Scientist: The target is the head-tail adaptor protein from Massilia, possibly just one domain of it: MMNDRITLQRREAGEDRIGQPTQTWVDLAAVWAHVKFQTGAEAIRANAETSVVKASIRIRARQDVDAGMRAKFKTWLFEIKAPPLPDDRDPRFMFLVCEAVK

The starting binder is a nanobody, numbered sequentially along its chain: QVQLQESGGGLVQAGGSLRLSCAASGSSLSDKEVGWYRQAPGKQRELVAVIHIGYEGYADSVKGRFTISRDNAKNTVYLQMDSLRPEDTAVYYCNAEDTGETEESYWGQGTQVTVSS

Modelled complex:
């Protein structure tokens, strides 16, 4: 069930006034999602560092989302850490593997 | 308001090919998730293929045989069906999902595909 609203962001290359490369974040799209935060039990089983907030974000599948992009959800800002994973049971959807950035 | 019209169905021998078309009017399909679904007699409607923003997805039963594609200039989505089997016999429906803030779903009337042995 997709009741969460997120904003996907990508980096866009540019130049400053003297021609030096820059990077800015731009909104790609606002989409419906299901945000599932990793529980403490899941983190322990994976032997993962519990100080890092992780989430799996399910969205409708699309080709313009990849690792290094971000997802904004409420006050959270997530970095997408890996290429999206297809949903094996429903080809309309995919999962974003995410970690919070602050 | 989006209206969808399927075409290209018919009777074909096993091993043959058909191309289904889903032409839209009223709004562009280019920013919508478009899917082909099918329903055989006595069975539940099932997803066959989906196309969304450069992504194409397929049900396992049709991978390698069916190809979904989009022609934005014609506001039309296609399903190329190759190596057809009798179990592909069904009514095929086109669905468009507007996945914006106010989600809306649109369905065509369906086109019959019959694959004979």
């Amino acid at each position: 069930m997709m009741n969460d609203r997120i904003t996907l962001q990508r980096r866009e290359a540019g130049e400053d006034r003297i021609g030096q490369p820059t990077q800015t974040w731009v909104d790609l799209a606002a989409v419906w999602a299901h945000v599932k935060f990793q529980t403490g039990a899941e983190a322990i089983r994976a032997n993962a560092e519990t100080s890092v907030v992780k989430a799996s974000i399910r969205i409708r599948a699309r080709q313009d989302v990849d690792a290094g992009m971000r997802a904004k959800f409420k006050t959270w800002l997530f970095e997408i850490k890996a290429p999206p994973l297809p949903d094996d049971r429903d080809p309309r959807f995919m999962f974003l593997v995410c970690e919070a950035v602050k | 308001q989006v209206q969808l019209q399927e075409s290209g169905g018919g009777l074909v021998q096993a091993g043959g090919s058909l191309r289904l078309s889903c032409a839209a009017s009223g709004s562009s399909l280019s920013d919508k998730e478009v899917g082909w679904y099918r329903q055989a007699p006595g069975k539940q409607r099932e997803l066959v293929a989906v196309i969304h923003i450069g992504y194409e997805g397929y049900a396992d039963s049709v991978k390698g045989r069916f190809t979904i594609s989009r022609d934005n200039a014609k506001n039309t989505v296609y399903l190329q069906m190759d190596s057809l089997r009798p179990e592909d016999t069904a009514v095929y429906y086109c669905n468009a999902e507007d996945t914006g803030e106010t989600e809306e779903s649109y369905w065509g009337q369906g086109t019959q595909v019959t694959v004979s042995s």

Colleague: All structures here, and all verdicts on whether binding improves, weakens or holds, are computed rather than measured.

Scientist: What happens with Ile53Asn and Tyr55Asn in the binder's CDR2? Ile53 rests against target Arg62 and shares a backbone hydrogen bond with Gln63. Tyr55 lies against target Ala61, Arg62 and Pro91, and hydrogen-bonds to Pro91's backbone.

Colleague: The mutant scores far below the starting design, which remains our reference. No reliable binding pose emerges. Two small polar side chains probably cannot replace the lost nonpolar surface, though either substitution could be responsible.

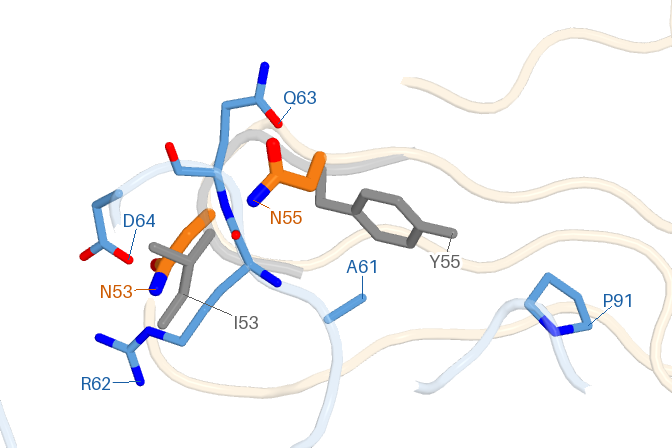
Ile53Asn and Tyr55Asn overlaid on the reference pose near target Ala61, Arg62, Gln63 and Pro91, with old side chains gray, new ones orange and target residues blue. In every panel, a dashed line is a polar contact in that particular model; only those that persist from model to model count as bonds in the text.

Scientist: And Gly100Met, in CDR3? The glycine's backbone hydrogen-bonds to target Trp32.

Colleague: That scores below the reference. The backbone bond moves to target Arg5, and binder Glu97 gains a salt bridge with target Arg60. The methionine side chain adds no evident contact, so the loop may be giving up glycine's flexibility for little return.

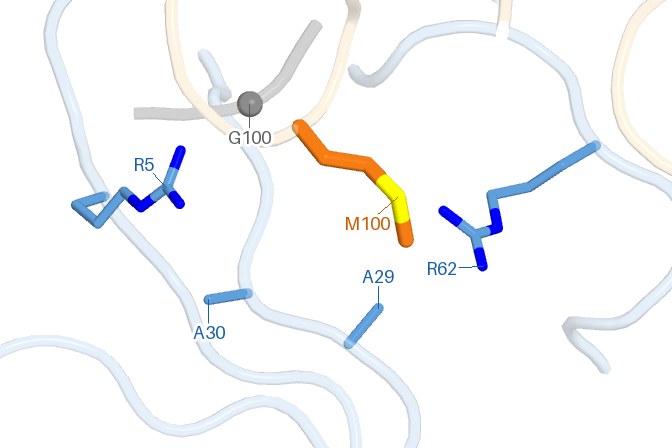
Gly100Met with target Arg5, Ala30 and Arg62.

Scientist: What about Ile53Phe, at the position touching target Arg62 and Gln63?

Colleague: It scores above the reference and takes its place. Phe53 keeps both interactions. Binder His52 now touches target Arg60 and Glu97 forms a salt bridge with it, while binder Tyr37 loses its hydrogen bond to target Arg92. A flat aromatic ring plausibly suits arginine's long side chain better than a branched one does.

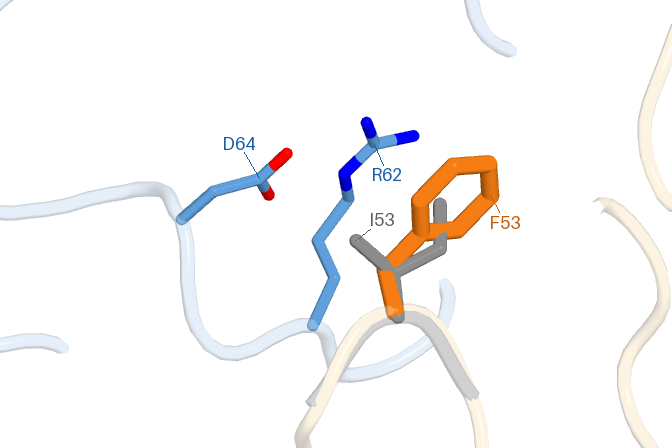
Ile53Phe beside target Arg62 and Asp64.

Scientist: Next are Glu101Thr and Glu103Arg in CDR3. In this reference, Glu101 forms a salt bridge with target Arg5, and Glu103 leans on target Trp32.

Colleague: Together they score far below it. Thr101 only grazes Arg5, while Arg103 stays against Trp32 and hydrogen-bonds to the backbone of target Met2. Binder Gly100 switches its bond from Trp32 to Arg5, and His52 leaves Arg60. Removing two negative charges and adding a positive one probably suits this arginine-rich surface poorly.

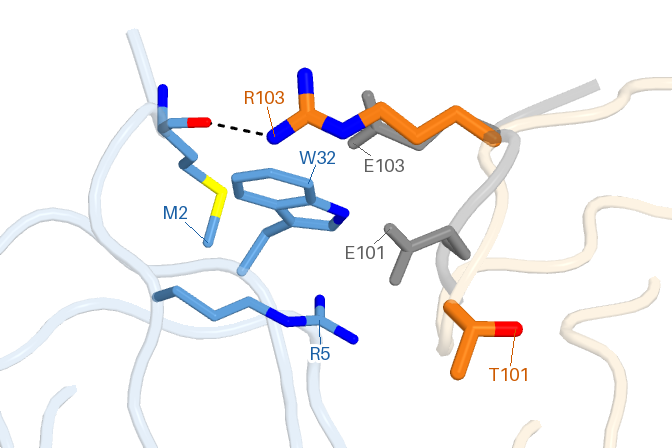
Glu101Thr and Glu103Arg with target Met2, Arg5 and Trp32.

Scientist: How do Phe53Met and Gly57Leu fare in CDR2? Phe53 meets target Arg62 and Gln63, and Gly57 just brushes Pro91.

Colleague: The pair scores below the reference. Met53 preserves the phenylalanine's contacts, and Leu57 settles against target Pro91 and Arg92. However, binder Leu47 loses Pro91 and Glu101 loses its salt bridge, despite some gains elsewhere. Leu57 may merely displace a neighbor, or the ring at 53 may be missed.

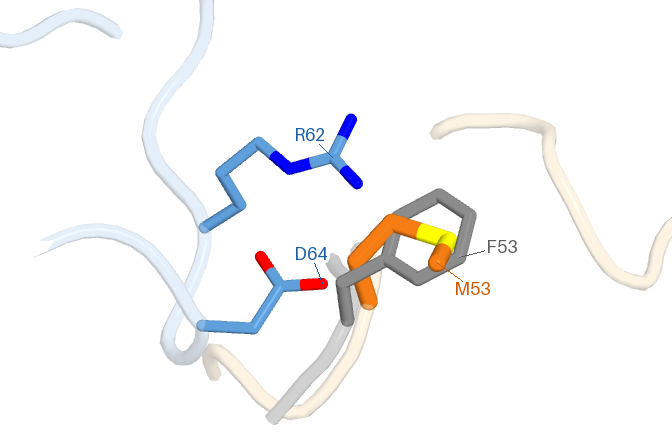
Phe53Met beside target Arg62 and Asp64.

Scientist: Suppose we combine Gly54Gln in CDR2 with Gly100Lys. Gly54 lightly touches target Gln63, and Gly100's backbone bonds to target Trp32.

Colleague: This mutant scores far below the reference, with no dependable pose. Either loop may need glycine's flexibility, and lysine brings positive charge toward a positive surface, but the effects cannot be separated.

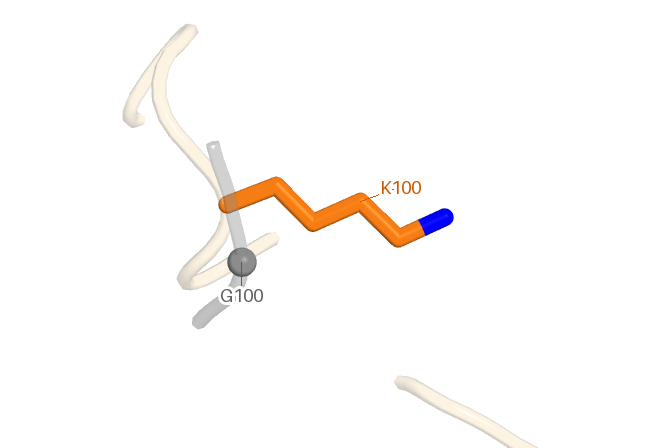
Gly100Lys overlaid on the reference pose, with no target residue near enough to draw.

Scientist: What of Glu33Asp in CDR1? Glu33 touches target Arg60 and Arg92, forming a salt bridge with Arg60.

Colleague: It scores far below the reference, and the binder cannot be placed with confidence. Aspartate keeps the charge but is one methylene shorter, suggesting that reach to Arg60 is critical.

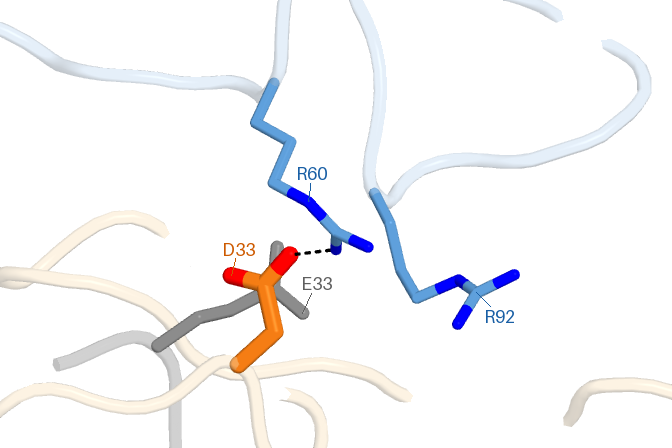
Glu33Asp with target Arg60 and Arg92.

Scientist: Now take Glu97Ile and Glu103Gln in CDR3. Glu97 has the salt bridge to target Arg60, and Glu103 rests on target Trp32.

Colleague: This one scores above the reference, so both substitutions carry forward alongside Phe53. Ile97 hardly reaches Arg60. Gln103 keeps Trp32, adds target Met1 and hydrogen-bonds to Met2's backbone. Binder Tyr37 regains its bond to Arg92, Gly100's backbone switches to Arg5, and Glu101's backbone bonds to Trp32. Glutamine's amide can donate a hydrogen bond where a carboxylate cannot, which may help, although neither substitution is isolated. Glu97's salt bridge appears dispensable.

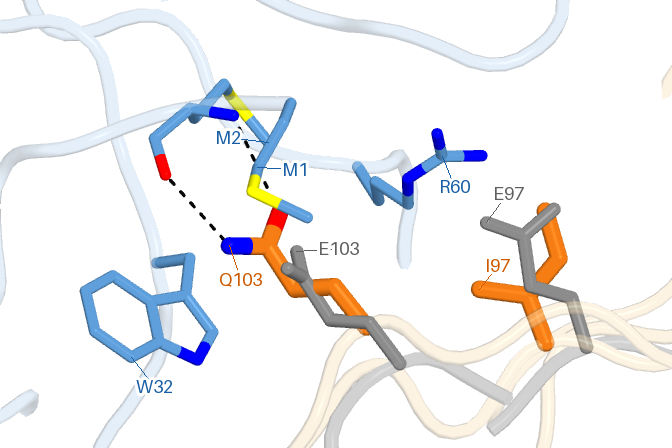
Glu97Ile and Glu103Gln with target Met1, Met2, Trp32 and Arg60.

Scientist: What follows from Gly54Asn with Gln103Ile? Gly54 skims target Gln63, while Gln103 engages target Met1, Met2 and Trp32.

Colleague: The result scores far below the new reference. Asn54 touches Gln63 and bonds to it through its backbone, but binder Phe53 loses its own bond there, and His52 loses Arg60 and Arg62. Ile103 retains only Trp32. A disturbed CDR2 and the missing amide at 103 could both contribute.

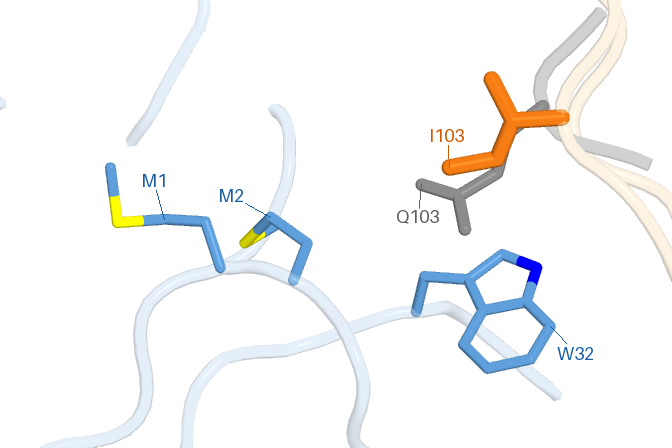
Gln103Ile with target Met1, Met2 and Trp32.

Scientist: And Glu33Lys with Tyr55Ser? Glu33 pairs with target Arg60. Tyr55 now covers target Ala61, Arg62, Gln63 and Pro91, still bonding to Pro91's backbone.

Colleague: They score far below the reference, without a credible pose. Lysine would face a like charge at Arg60, and serine would leave most of the tyrosine's space empty. Either might be enough.

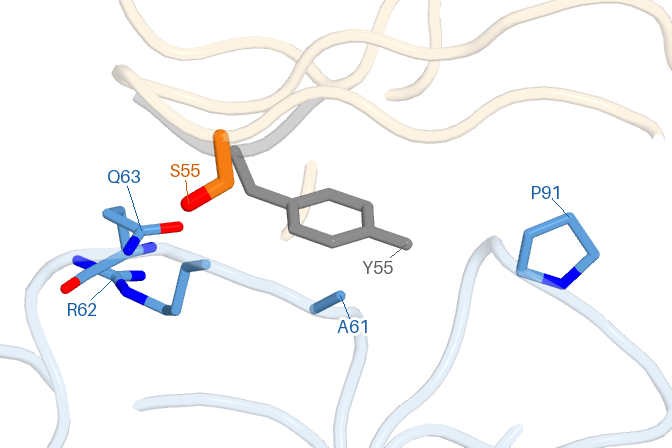
Tyr55Ser overlaid on the reference pose near target Ala61, Arg62, Gln63 and Pro91.

Scientist: Does Tyr55Glu alone behave differently? It replaces the ring lying between target Arg62 and Pro91.

Colleague: It too scores far below the reference, and its placement is uncertain. Negative charge might seem to suit Arg62, but apparently cannot replace the ring's broad contact and the hydroxyl's ability to donate a hydrogen bond.

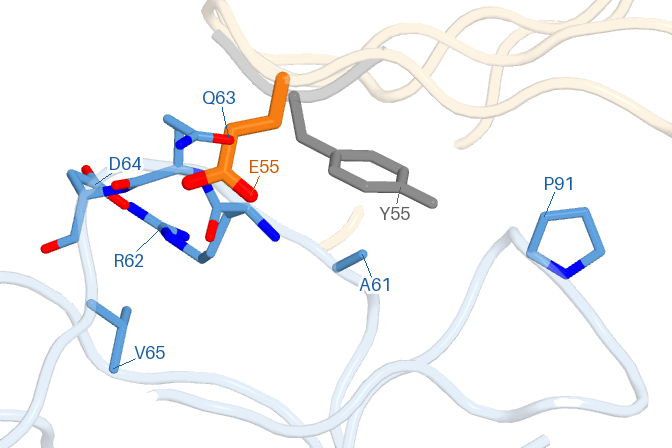
Tyr55Glu overlaid on the reference pose near target Arg62, Asp64 and Pro91.

Scientist: Then consider Tyr55Phe with Thr99Leu. Tyr55 has that hydrogen bond to target Pro91, and Thr99, in CDR3, sits against target Arg60.

Colleague: The mutant scores far below the reference. Phe55 still touches Ala61, Arg62 and Pro91, but loses Gln63 and the hydrogen bond. Leu99 stays against Arg60, while the backbone bond to target Trp32 passes from binder Glu101 to Gly100, and Gln103 loses Met1. The hydroxyl may matter, but the bulkier leucine could also be unsettling CDR3.

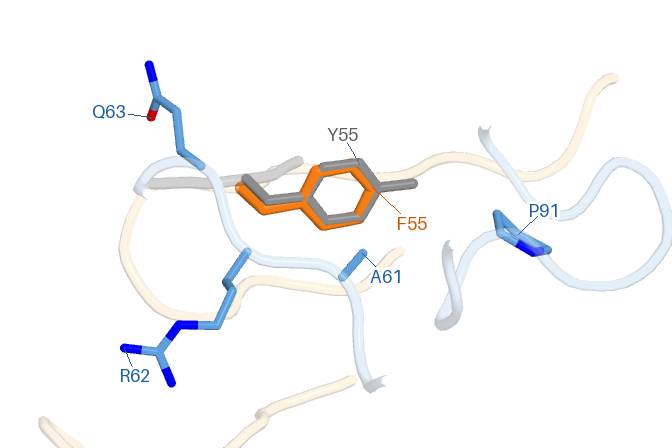
Tyr55Phe with target Ala61, Arg62, Gln63 and Pro91.

Scientist: What about Tyr55Gln, again replacing the contacts with target Ala61 to Gln63 and the bond to Pro91?

Colleague: Far below the reference is where it scores, with no trustworthy pose. Glutamine can donate a hydrogen bond, so that ability alone seems insufficient without tyrosine's size and rigidity.

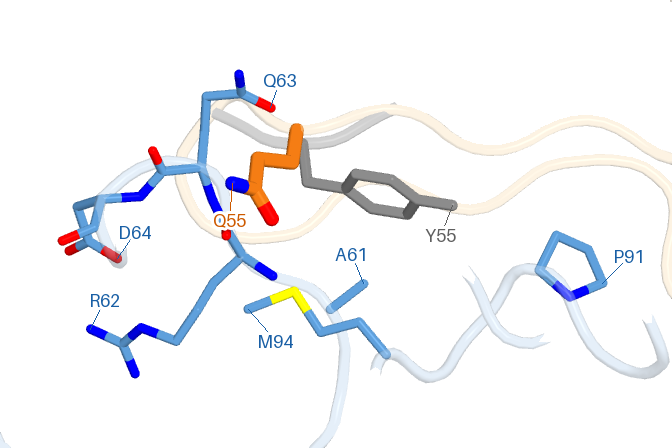
Tyr55Gln overlaid on the reference pose near target Ala61, Arg62, Gln63 and Pro91.

Scientist: And Tyr55Arg with Gly57Leu? Tyr55 spans target Arg62 and Pro91, while Gly57 has no consistent target contact in this reference.

Colleague: That combination scores far below the reference and yields no settled pose. Arginine would put positive charge near target Arg62 and Arg92. Leu57 allowed a pose earlier, so losing the tyrosine is the likelier cause.

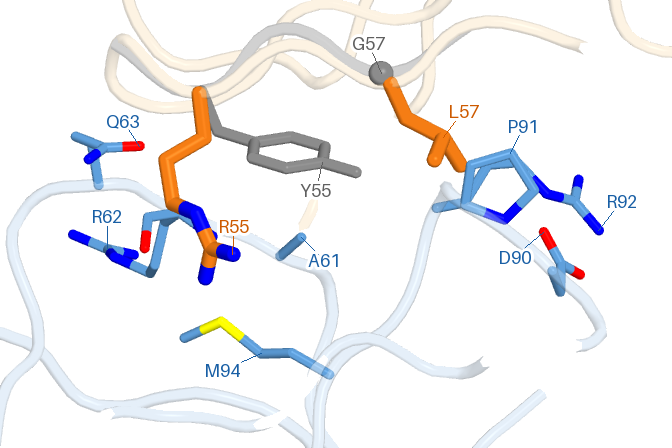
Tyr55Arg and Gly57Leu overlaid on the reference pose near target Arg62, Pro91 and Arg92.

Scientist: How does Glu101Asp do? Glu101 has a salt bridge to target Arg5 and a backbone hydrogen bond to target Trp32.

Colleague: It scores about level with the reference, which stays unchanged. Asp101 keeps the backbone bond but loses the salt bridge. That ion pair seems to contribute little, so shortening is tolerated here, unlike at position 33.

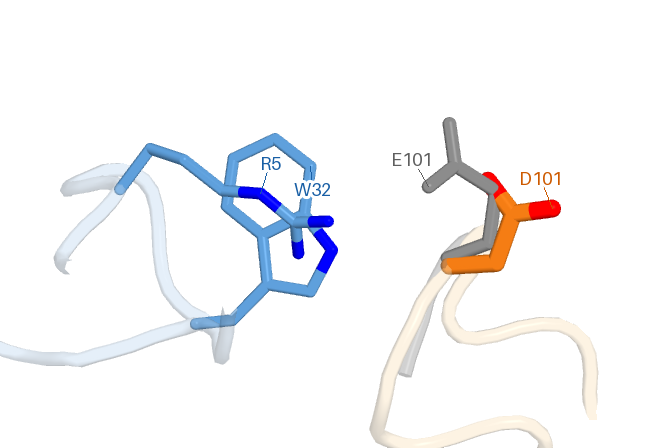
Glu101Asp with target Arg5 and Trp32.

Scientist: And Phe53Gly? Phe53 lies against target Arg62, with its backbone bonded to Gln63.

Colleague: It scores below the reference. Gly53 makes no lasting contact, binder His52 loses Arg60 and Arg62, and Tyr55 loses Gln63. Binder Ile97 gains contact with Arg60 and Gly100 with Trp32, without compensating. The ring probably helps hold neighboring CDR2 residues in place as well.

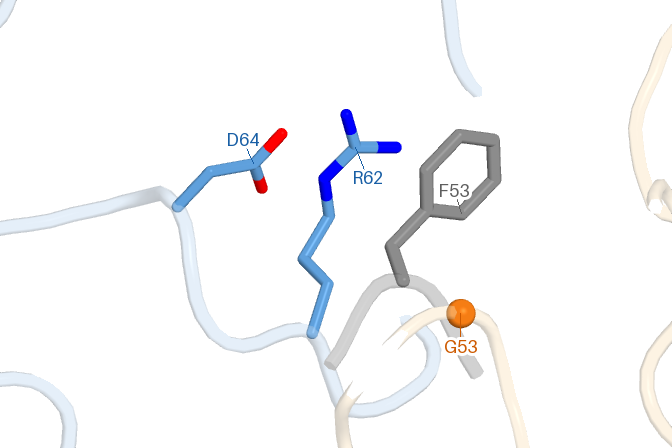
Phe53Gly beside target Arg62 and Asp64.

Scientist: Which design is best overall?

Colleague: The one carrying Ile53Phe, Glu97Ile and Glu103Gln. It scores far above the starting design, and its interface is predicted with confidence.

Its sequence is: QVQLQESGGGLVQAGGSLRLSCAASGSSLSDKEVGWYRQAPGKQRELVAVIHFGYEGYADSVKGRFTISRDNAKNTVYLQMDSLRPEDTAVYYCNAIDTGETQESYWGQGTQVTVSS

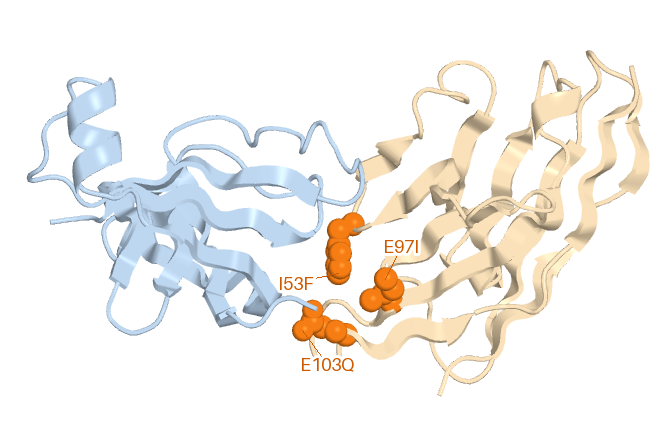
The final complex, with the target pale blue, the binder pale orange and side chains that differ from the start shown as orange spheres.

Scientist: So what does this target want from a binder?

Colleague: The predictions favor full-length glutamate at binder position 33 for target Arg60, phenylalanine at 53 against Arg62, and tyrosine at 55, reaching from Ala61 and Arg62 to Pro91's backbone. Binder His52 and Thr99 also meet Arg60, while framework Tyr37, Leu47 and Val50 meet Arg92.

In CDR3, they favor glutamine at 103 for target Met1, Met2 and Trp32, together with isoleucine at 97, and accept either acidic residue at 101. They favor keeping glycine at 100 and, less certainly, at 54 and 57. They disfavor shortening Glu33, replacing Tyr55 and stripping the side chain from 53. Added positive charge also looks unwelcome among the target's arginines, though it always came with a second substitution.